# A nanobody against a cyclo-malto-dextrinase C-terminal domain protein

The target is a cyclo-malto-dextrinase C-terminal domain-containing protein from Bacteroidota.

Target sequence: MKHYVLQKGVYVYERYLDNKNILVFMNGTSNDVEINLDRYAESIKNRQSGKDVISGRTVSLDNTLKLSPKEILILE

Starting nanobody, numbered sequentially along the chain: QVQLVESGGGLVQPGGSLRLSCAASGFTISNNLMSWVRQAPGEGFEWVSSILRDGLVLDGDSAKGRFTTSRDDAKNTLYLQMSNLQPEDTGVYYCATVHLRNPRNRYYSWGQGTQVTVSS

Structure prediction before any mutation:
Amino acid sequence: MKHYVLQKGVYVYERYLDNKNILVFMNGTSNDVEINLDRYAESIKNRQSGKDVISGRTVSLDNTLKLSPKEILILE
Amino acid sequence: QVQLVESGGGLVQPGGSLRLSCAASGFTISNNLMSWVRQAPGEGFEWVSSILRDGLVLDGDSAKGRFTTSRDDAKNTLYLQMSNLQPEDTGVYYCATVHLRNPRNRYYSWGQGTQVTVSS
Repeated sequence: MKHYVLQKGVYVYERYLDNKNILVFMNGTSNDVEINLDRYAESIKNRQSGKDVISGRTVSLDNTLKLSPKEILILE
Repeated sequence: QVQLVESGGGLVQPGGSLRLSCAASGFTISNNLMSWVRQAPGEGFEWVSSILRDGLVLDGDSAKGRFTTSRDDAKNTLYLQMSNLQPEDTGVYYCATVHLRNPRNRYYSWGQGTQVTVSS
């Protein structure tokens, strides 16, 4: 649905599926990246958290998000 | 030792079809999130799709209606069936996954990629 280019090599995709907003974050770079979410699209900023589909951990979206090299992080 | 090896790329005419394969070794793909990602020449990466452990497929905009992601657990292989290919689908297609060593130690693997070229 929505696609954001946060910086070179770092992307966010928002998908709406069956009562769920799913966020996909991709760091295509070889570096750790820390993203300040305060300044980005309202739909991302308005979500306070998401559940990592891999670990089941709750990930905060209210300030910053750190992505490891080559990370694909999916939050539901 | 985790390995992901993509294959099935090649040159096709517009409107054509290809099936990409990603053979995984060193882990069981049904226990992991698996993803397809592509990079067009001179462009950034684009998320194509992911398949979750329970088999749910999440498609990016490029995949919707044209590409089908699946896995064969017996062969430990992820597939991307592409149809109605167009020149803008040209790029290197990678499969990728994330592993948990423990709750706080994750590592990410990408394959070497397979080239898809859509041209007359």

All structures and binding outcomes here are computed, and none is measured.

## CDR residues around the target's Val53 and Ile54

Is Val98→Thr, in CDR3, likely to make the binder stickier toward the target? Yes, it is predicted to be stickier, and this variant becomes the running best. Valine rests against the target's Ile54, whereas threonine only grazes target Ile54 and Ile72. Threonine offers a hydroxyl at nearly the same size, but these light contacts do not explain the gain.

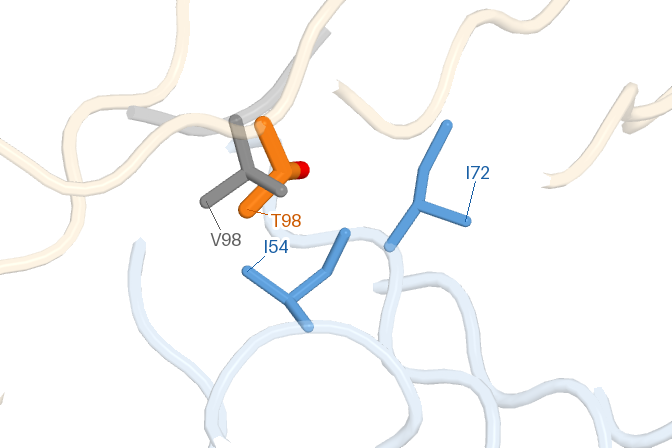
Val98→Thr beside target Ile54 and Ile72, with the old side chain gray, the new one orange and target residues blue. These views use one predicted model apiece and draw its polar contacts as dashes; only those that persist from model to model count as bonds in the text.

Does pairing Leu56→Ile in CDR2 with Thr98→Met weaken binding? Yes, the prediction is that it does. Position 56 loses a faint contact with target Leu17. Methionine settles against target Ile54, but the binder's Tyr108 leaves target Ser68. The longer side chain may shift CDR3, though either change could be responsible.

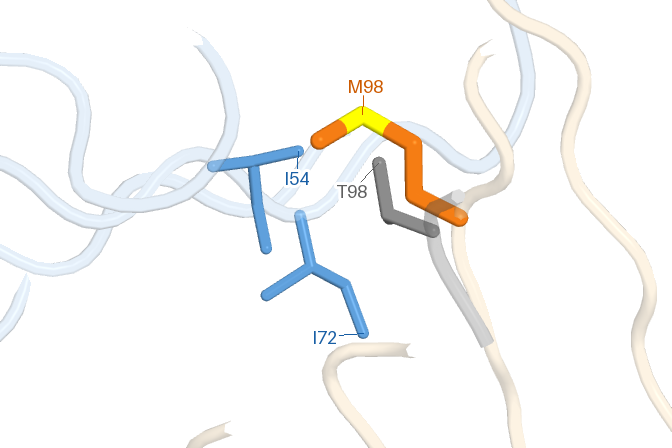
Thr98→Met beside target Ile54 and Ile72.

Do Asn32→Leu in CDR1 and Thr98→Leu strengthen or weaken the complex? They weaken it in the model. The binder docks differently: position 32 now brushes target Arg15 instead of Ile54, and Leu98 lies against target Ile22. The added hydrophobic groups apparently favor another arrangement over the existing one.

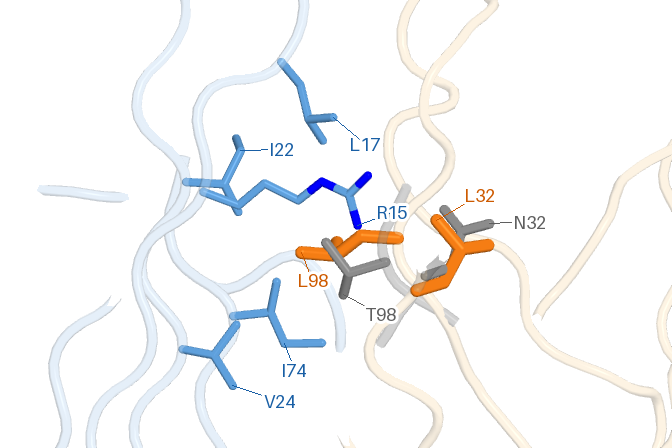
Thr98→Leu and Asn32→Leu near target Arg15 and Ile22, with the old binder laid onto the new pose.

Does Leu52→Phe, in CDR2, give a better, worse or equivalent binder? A far worse one, by prediction. Leucine lightly touches the target's Val53 and Ile74, and with phenylalanine the model finds no reliable placement for the binder. That leaves no contacts to explain why a larger hydrophobic group fares so badly beside hydrophobic neighbors.

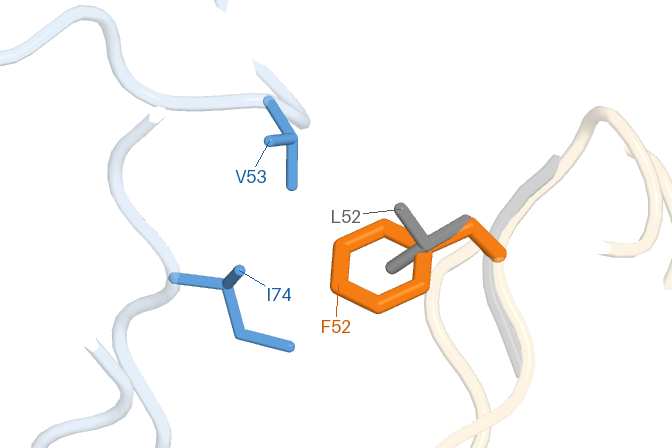
Leu52→Phe near target Val53 and Ile74, with the variant laid onto the earlier design's pose.

What is the best estimate for Leu52→Gly with Leu100→Ala in CDR3: is binding strengthened, weakened or preserved? Weakened, by this estimate. Gly52 makes no lasting contact, and Ala100 keeps target Ile54 but no longer reaches target Ser55. The binder's Leu58 also comes off target Ile22. Trimming both leucines probably leaves less surface buried.

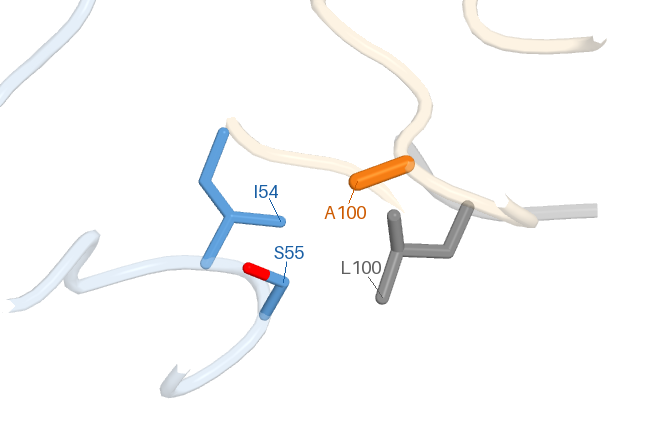
Leu100→Ala beside target Ile54 and Ser55.

Are Leu52→Tyr and Arg106→Lys, in CDR2 and CDR3, likely to make the binder stickier? Yes, the model expects so, and both join the running best. Tyr52 lies against target Val53 and Ile74, which leucine only skimmed, while Lys106 keeps arginine's salt bridges to target Asp52 and Glu71. In the binder's framework, Phe45 gains a backbone hydrogen bond to target Tyr11, and Trp47 meets target Arg15.

Neither change is tested alone. If tyrosine contributes, the poor showing of phenylalanine suggests that its hydroxyl matters.

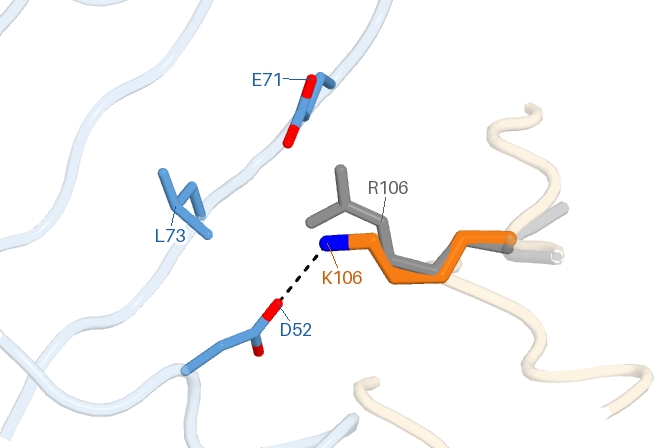
Arg106→Lys beside target Asp52, Glu71 and Leu73.

## The target's strands and their charged residues

Do Asp59→Trp in CDR2 and Tyr108→Leu in CDR3 weaken binding? Yes, predicted binding falls sharply, and no dependable complex emerges. In the running best, Asp59 forms a backbone hydrogen bond with target Arg15. Tyr108 covers target Ser68, Lys70 and Glu71 and hydrogen-bonds to that glutamate. Leucine lacks both ring and hydroxyl, and tryptophan replaces a small acid with a bulky group, so either could be to blame.

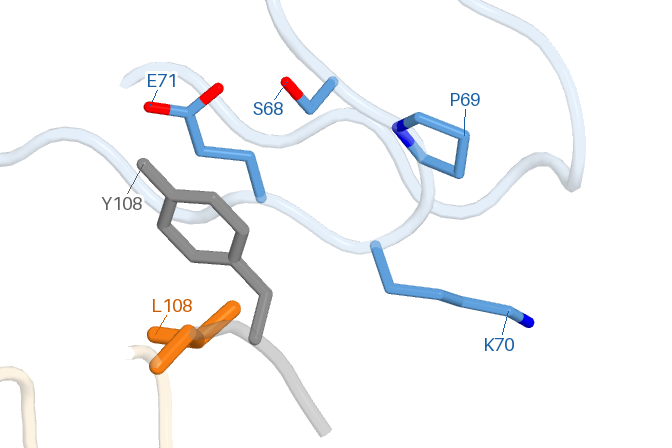
Tyr108→Leu beside target Ser68, Pro69, Lys70 and Glu71.

Do Tyr52→Pro and Arg53→Lys, both in CDR2, strengthen or weaken the complex? They greatly weaken the modelled complex. Beforehand, Tyr52 covers target Val53 and Ile74, and Arg53 forms a salt bridge with target Glu76. Afterward the binder sits differently, with Pro52 grazing target His3 and Tyr13 and Lys53 against target Met1. Since lysine keeps the charge, the backbone-restricting proline is the likelier cause, though this is unproven.

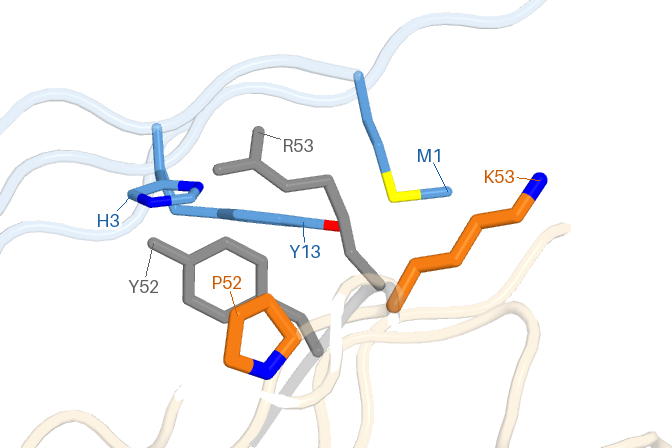
Tyr52→Pro and Arg53→Lys near target Met1, His3 and Tyr13, with the old binder laid onto the new pose.

How does Arg104→Gly in CDR3 rate: better, worse or equivalent? Equivalent in the prediction, so it is not kept. Glycine removes a positive charge close to target Arg57, and the binder's Tyr52 gains a hydrogen bond to target Glu76. However, binder residues Trp47, Leu56 and Leu100 lose contact with target Met26, Leu17 and Ser55, respectively. The gains and losses may cancel.

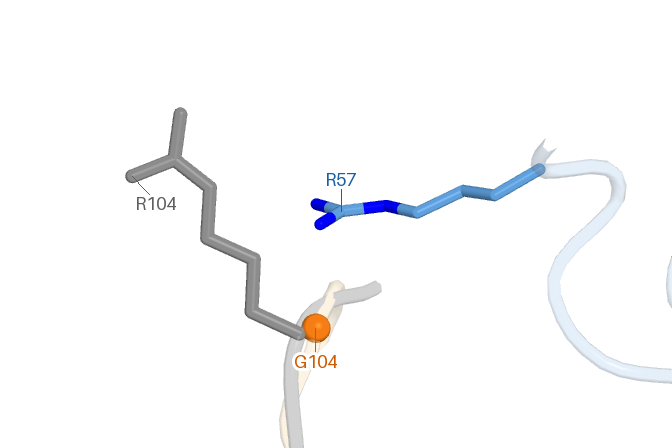
Arg104→Gly beside target Arg57.

At a best estimate, do Leu58→Pro and Asp59→Glu in CDR2 strengthen, weaken or preserve binding? They are predicted to weaken it severely. Position 58 trades target Ile22 and Ile74 for Leu17, and position 59 loses its backbone hydrogen bond to target Arg15. The backbone bonds from binder Phe45 and Trp47 to target Tyr11 and Tyr13 also disappear. Proline may distort the chain enough to disturb the framework's fit, but glutamate could share the blame.

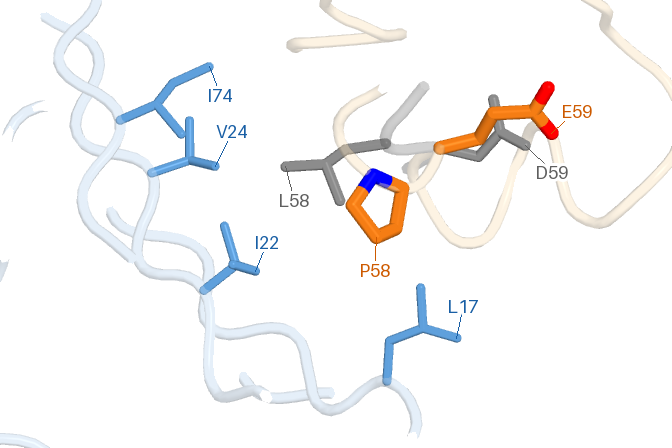
Leu58→Pro and Asp59→Glu near target Leu17, Ile22, Val24 and Ile74.

## Around the target's Ile54, Ile72 and Ile74

Is Thr98→Trp likely to make the binder stickier? No, it is predicted to be far less sticky. In the running best, Thr98 hydrogen-bonds to the backbone of target Ile72, and with tryptophan the binder cannot be placed with confidence. Losing the hydroxyl and forcing a double ring into a small space are both plausible causes.

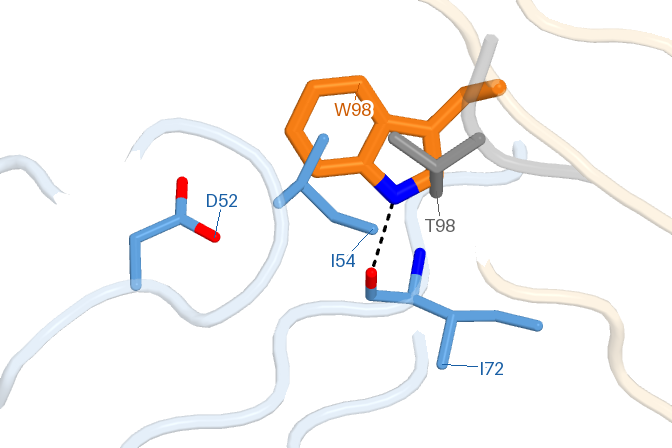
Thr98→Trp beside target Asp52, Ile54 and Ile72.

Does combining Arg53→Tyr with Thr98→Leu weaken binding? Yes, greatly, according to the model, which yields no trustworthy arrangement. Tyrosine cannot reproduce the salt bridge to target Glu76, and leucine's side chain cannot hydrogen-bond to the backbone of target Ile72. The effects are not separated, but every variant with a larger residue at position 98 has lost ground.

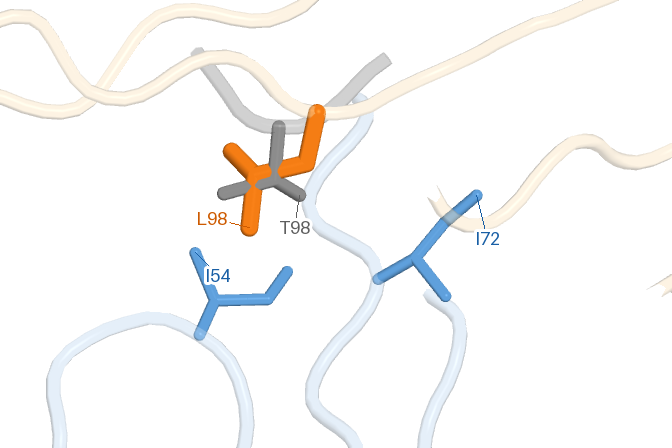
Thr98→Leu beside target Ile54 and Ile72.

Do Asn32→Gly in CDR1 and Asn105→Thr in CDR3 strengthen or weaken the complex? They strengthen it, as computed, and both enter the running best. Position 32 still only brushes target Ile54, and position 105 has no stable contact before or after. Elsewhere, binder Tyr52 gains a hydrogen bond to target Glu76, while binder Leu56 leaves target Leu17. Those shifts also accompanied the neutral Arg104→Gly, so the contacts do not settle the cause, which may lie in loop shape.

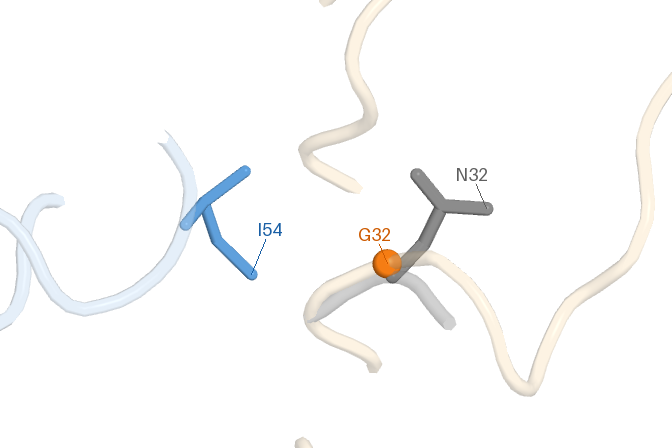
Asn32→Gly beside target Ile54.

Is the binder better, worse or equivalent with His99→Tyr and Arg104→Gly in CDR3? It is predicted to be equivalent, and the running best stands. Neither histidine nor tyrosine at position 99 holds a contact with the target. Gly104 again removes the like charge near target Arg57 without benefit, suggesting that this repulsion costs little.

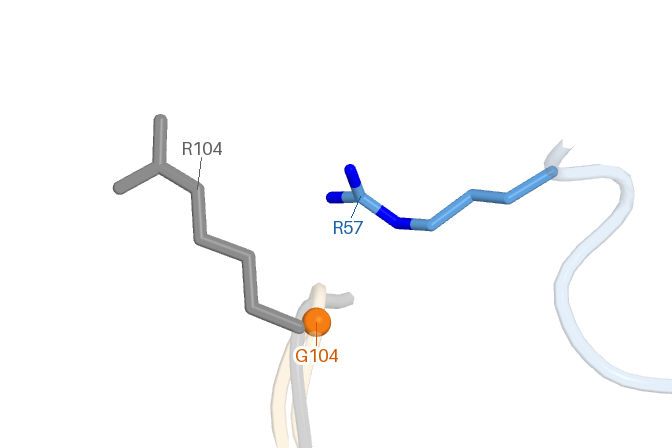
Arg104→Gly next to target Arg57.

Would Leu33→Met, in CDR1, be estimated to strengthen, weaken or preserve binding? It preserves it, by this estimate, and is not carried forward. Methionine keeps leucine's contacts with target Ile54 and Ile74 and also reaches target Ile72. The cost of ordering a more flexible side chain may offset the extra packing.

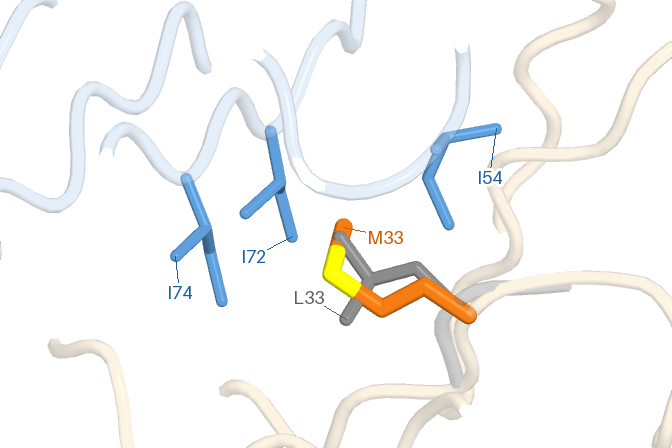
Leu33→Met beside target Ile54, Ile72 and Ile74.

Is Tyr52→Ala likely to make the binder stickier? No, the model expects it to be less sticky. Alanine gives up the packing against target Val53 and Ile74 and the hydrogen bond to target Glu76. Binder Trp47 and Leu58 also part from target Arg15 and Ile22, respectively. This single change suggests that tyrosine both grips the target and steadies the surrounding interface.

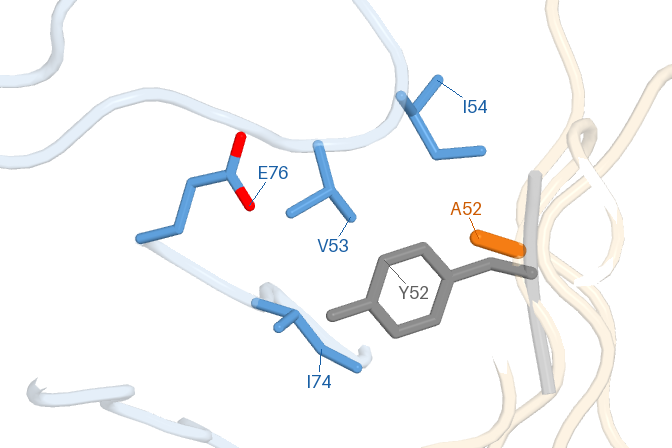
Tyr52→Ala beside target Val53, Ile54, Ile74 and Glu76.

Does Ser35→Arg, in CDR1, weaken binding? Yes, by a large margin in the prediction, which offers no convincing complex. Serine just touches target Ile72. A long, charged side chain probably finds neither room nor a compensating charge against this hydrophobic surface.

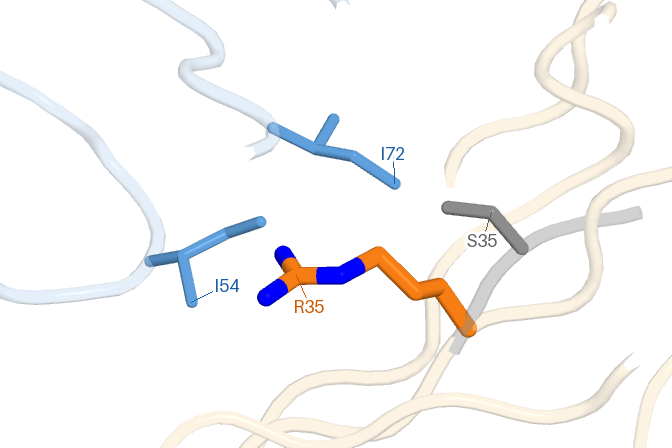
Ser35→Arg beside target Ile54 and Ile72.

## The whole interface

The overall best design carries Asn32→Gly, Leu52→Tyr, Val98→Thr, Asn105→Thr and Arg106→Lys. It is predicted to bind far better than the starting nanobody, with moderate confidence in the modelled interface.

Final sequence: QVQLVESGGGLVQPGGSLRLSCAASGFTISNGLMSWVRQAPGEGFEWVSSIYRDGLVLDGDSAKGRFTTSRDDAKNTLYLQMSNLQPEDTGVYYCATTHLRNPRTKYYSWGQGTQVTVSS

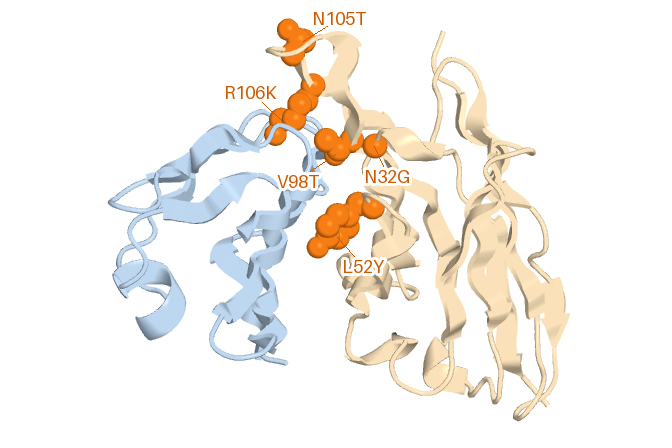
The final complex, with the target pale blue, the binder pale orange and the side chains that differ from the start as orange spheres.

What does this target want from a binder? The predictions favor hydrophobic cover for its exposed nonpolar residues. Binder Leu33, Leu58 and Leu100 together cover target Ile22, Ile54 and Ile74, and methionine serves equally at position 33. The binder's framework residues Val37, Phe45, Trp47 and Trp110, never varied here, lie around target Met26 and Gly28, with backbone hydrogen bonds to target Tyr11, Tyr13 and Lys70.

They also favor well-placed polar groups: a small threonine at binder position 98 for the backbone of target Ile72, and tyrosine at 52 for both packing and a hydrogen bond to target Glu76. The best model retains a positive charge at binder position 106 for target Asp52 and Glu71, binder Tyr108 against target Glu71, and binder Asp59 and Asp61 beside target Arg15.

The predictions disfavor larger side chains at binder position 98, arginine at 35, and phenylalanine or very small residues at 52. Variants that put proline in CDR2 or replace Arg53, Asp59 or Tyr108 also fare badly, although each includes a second change.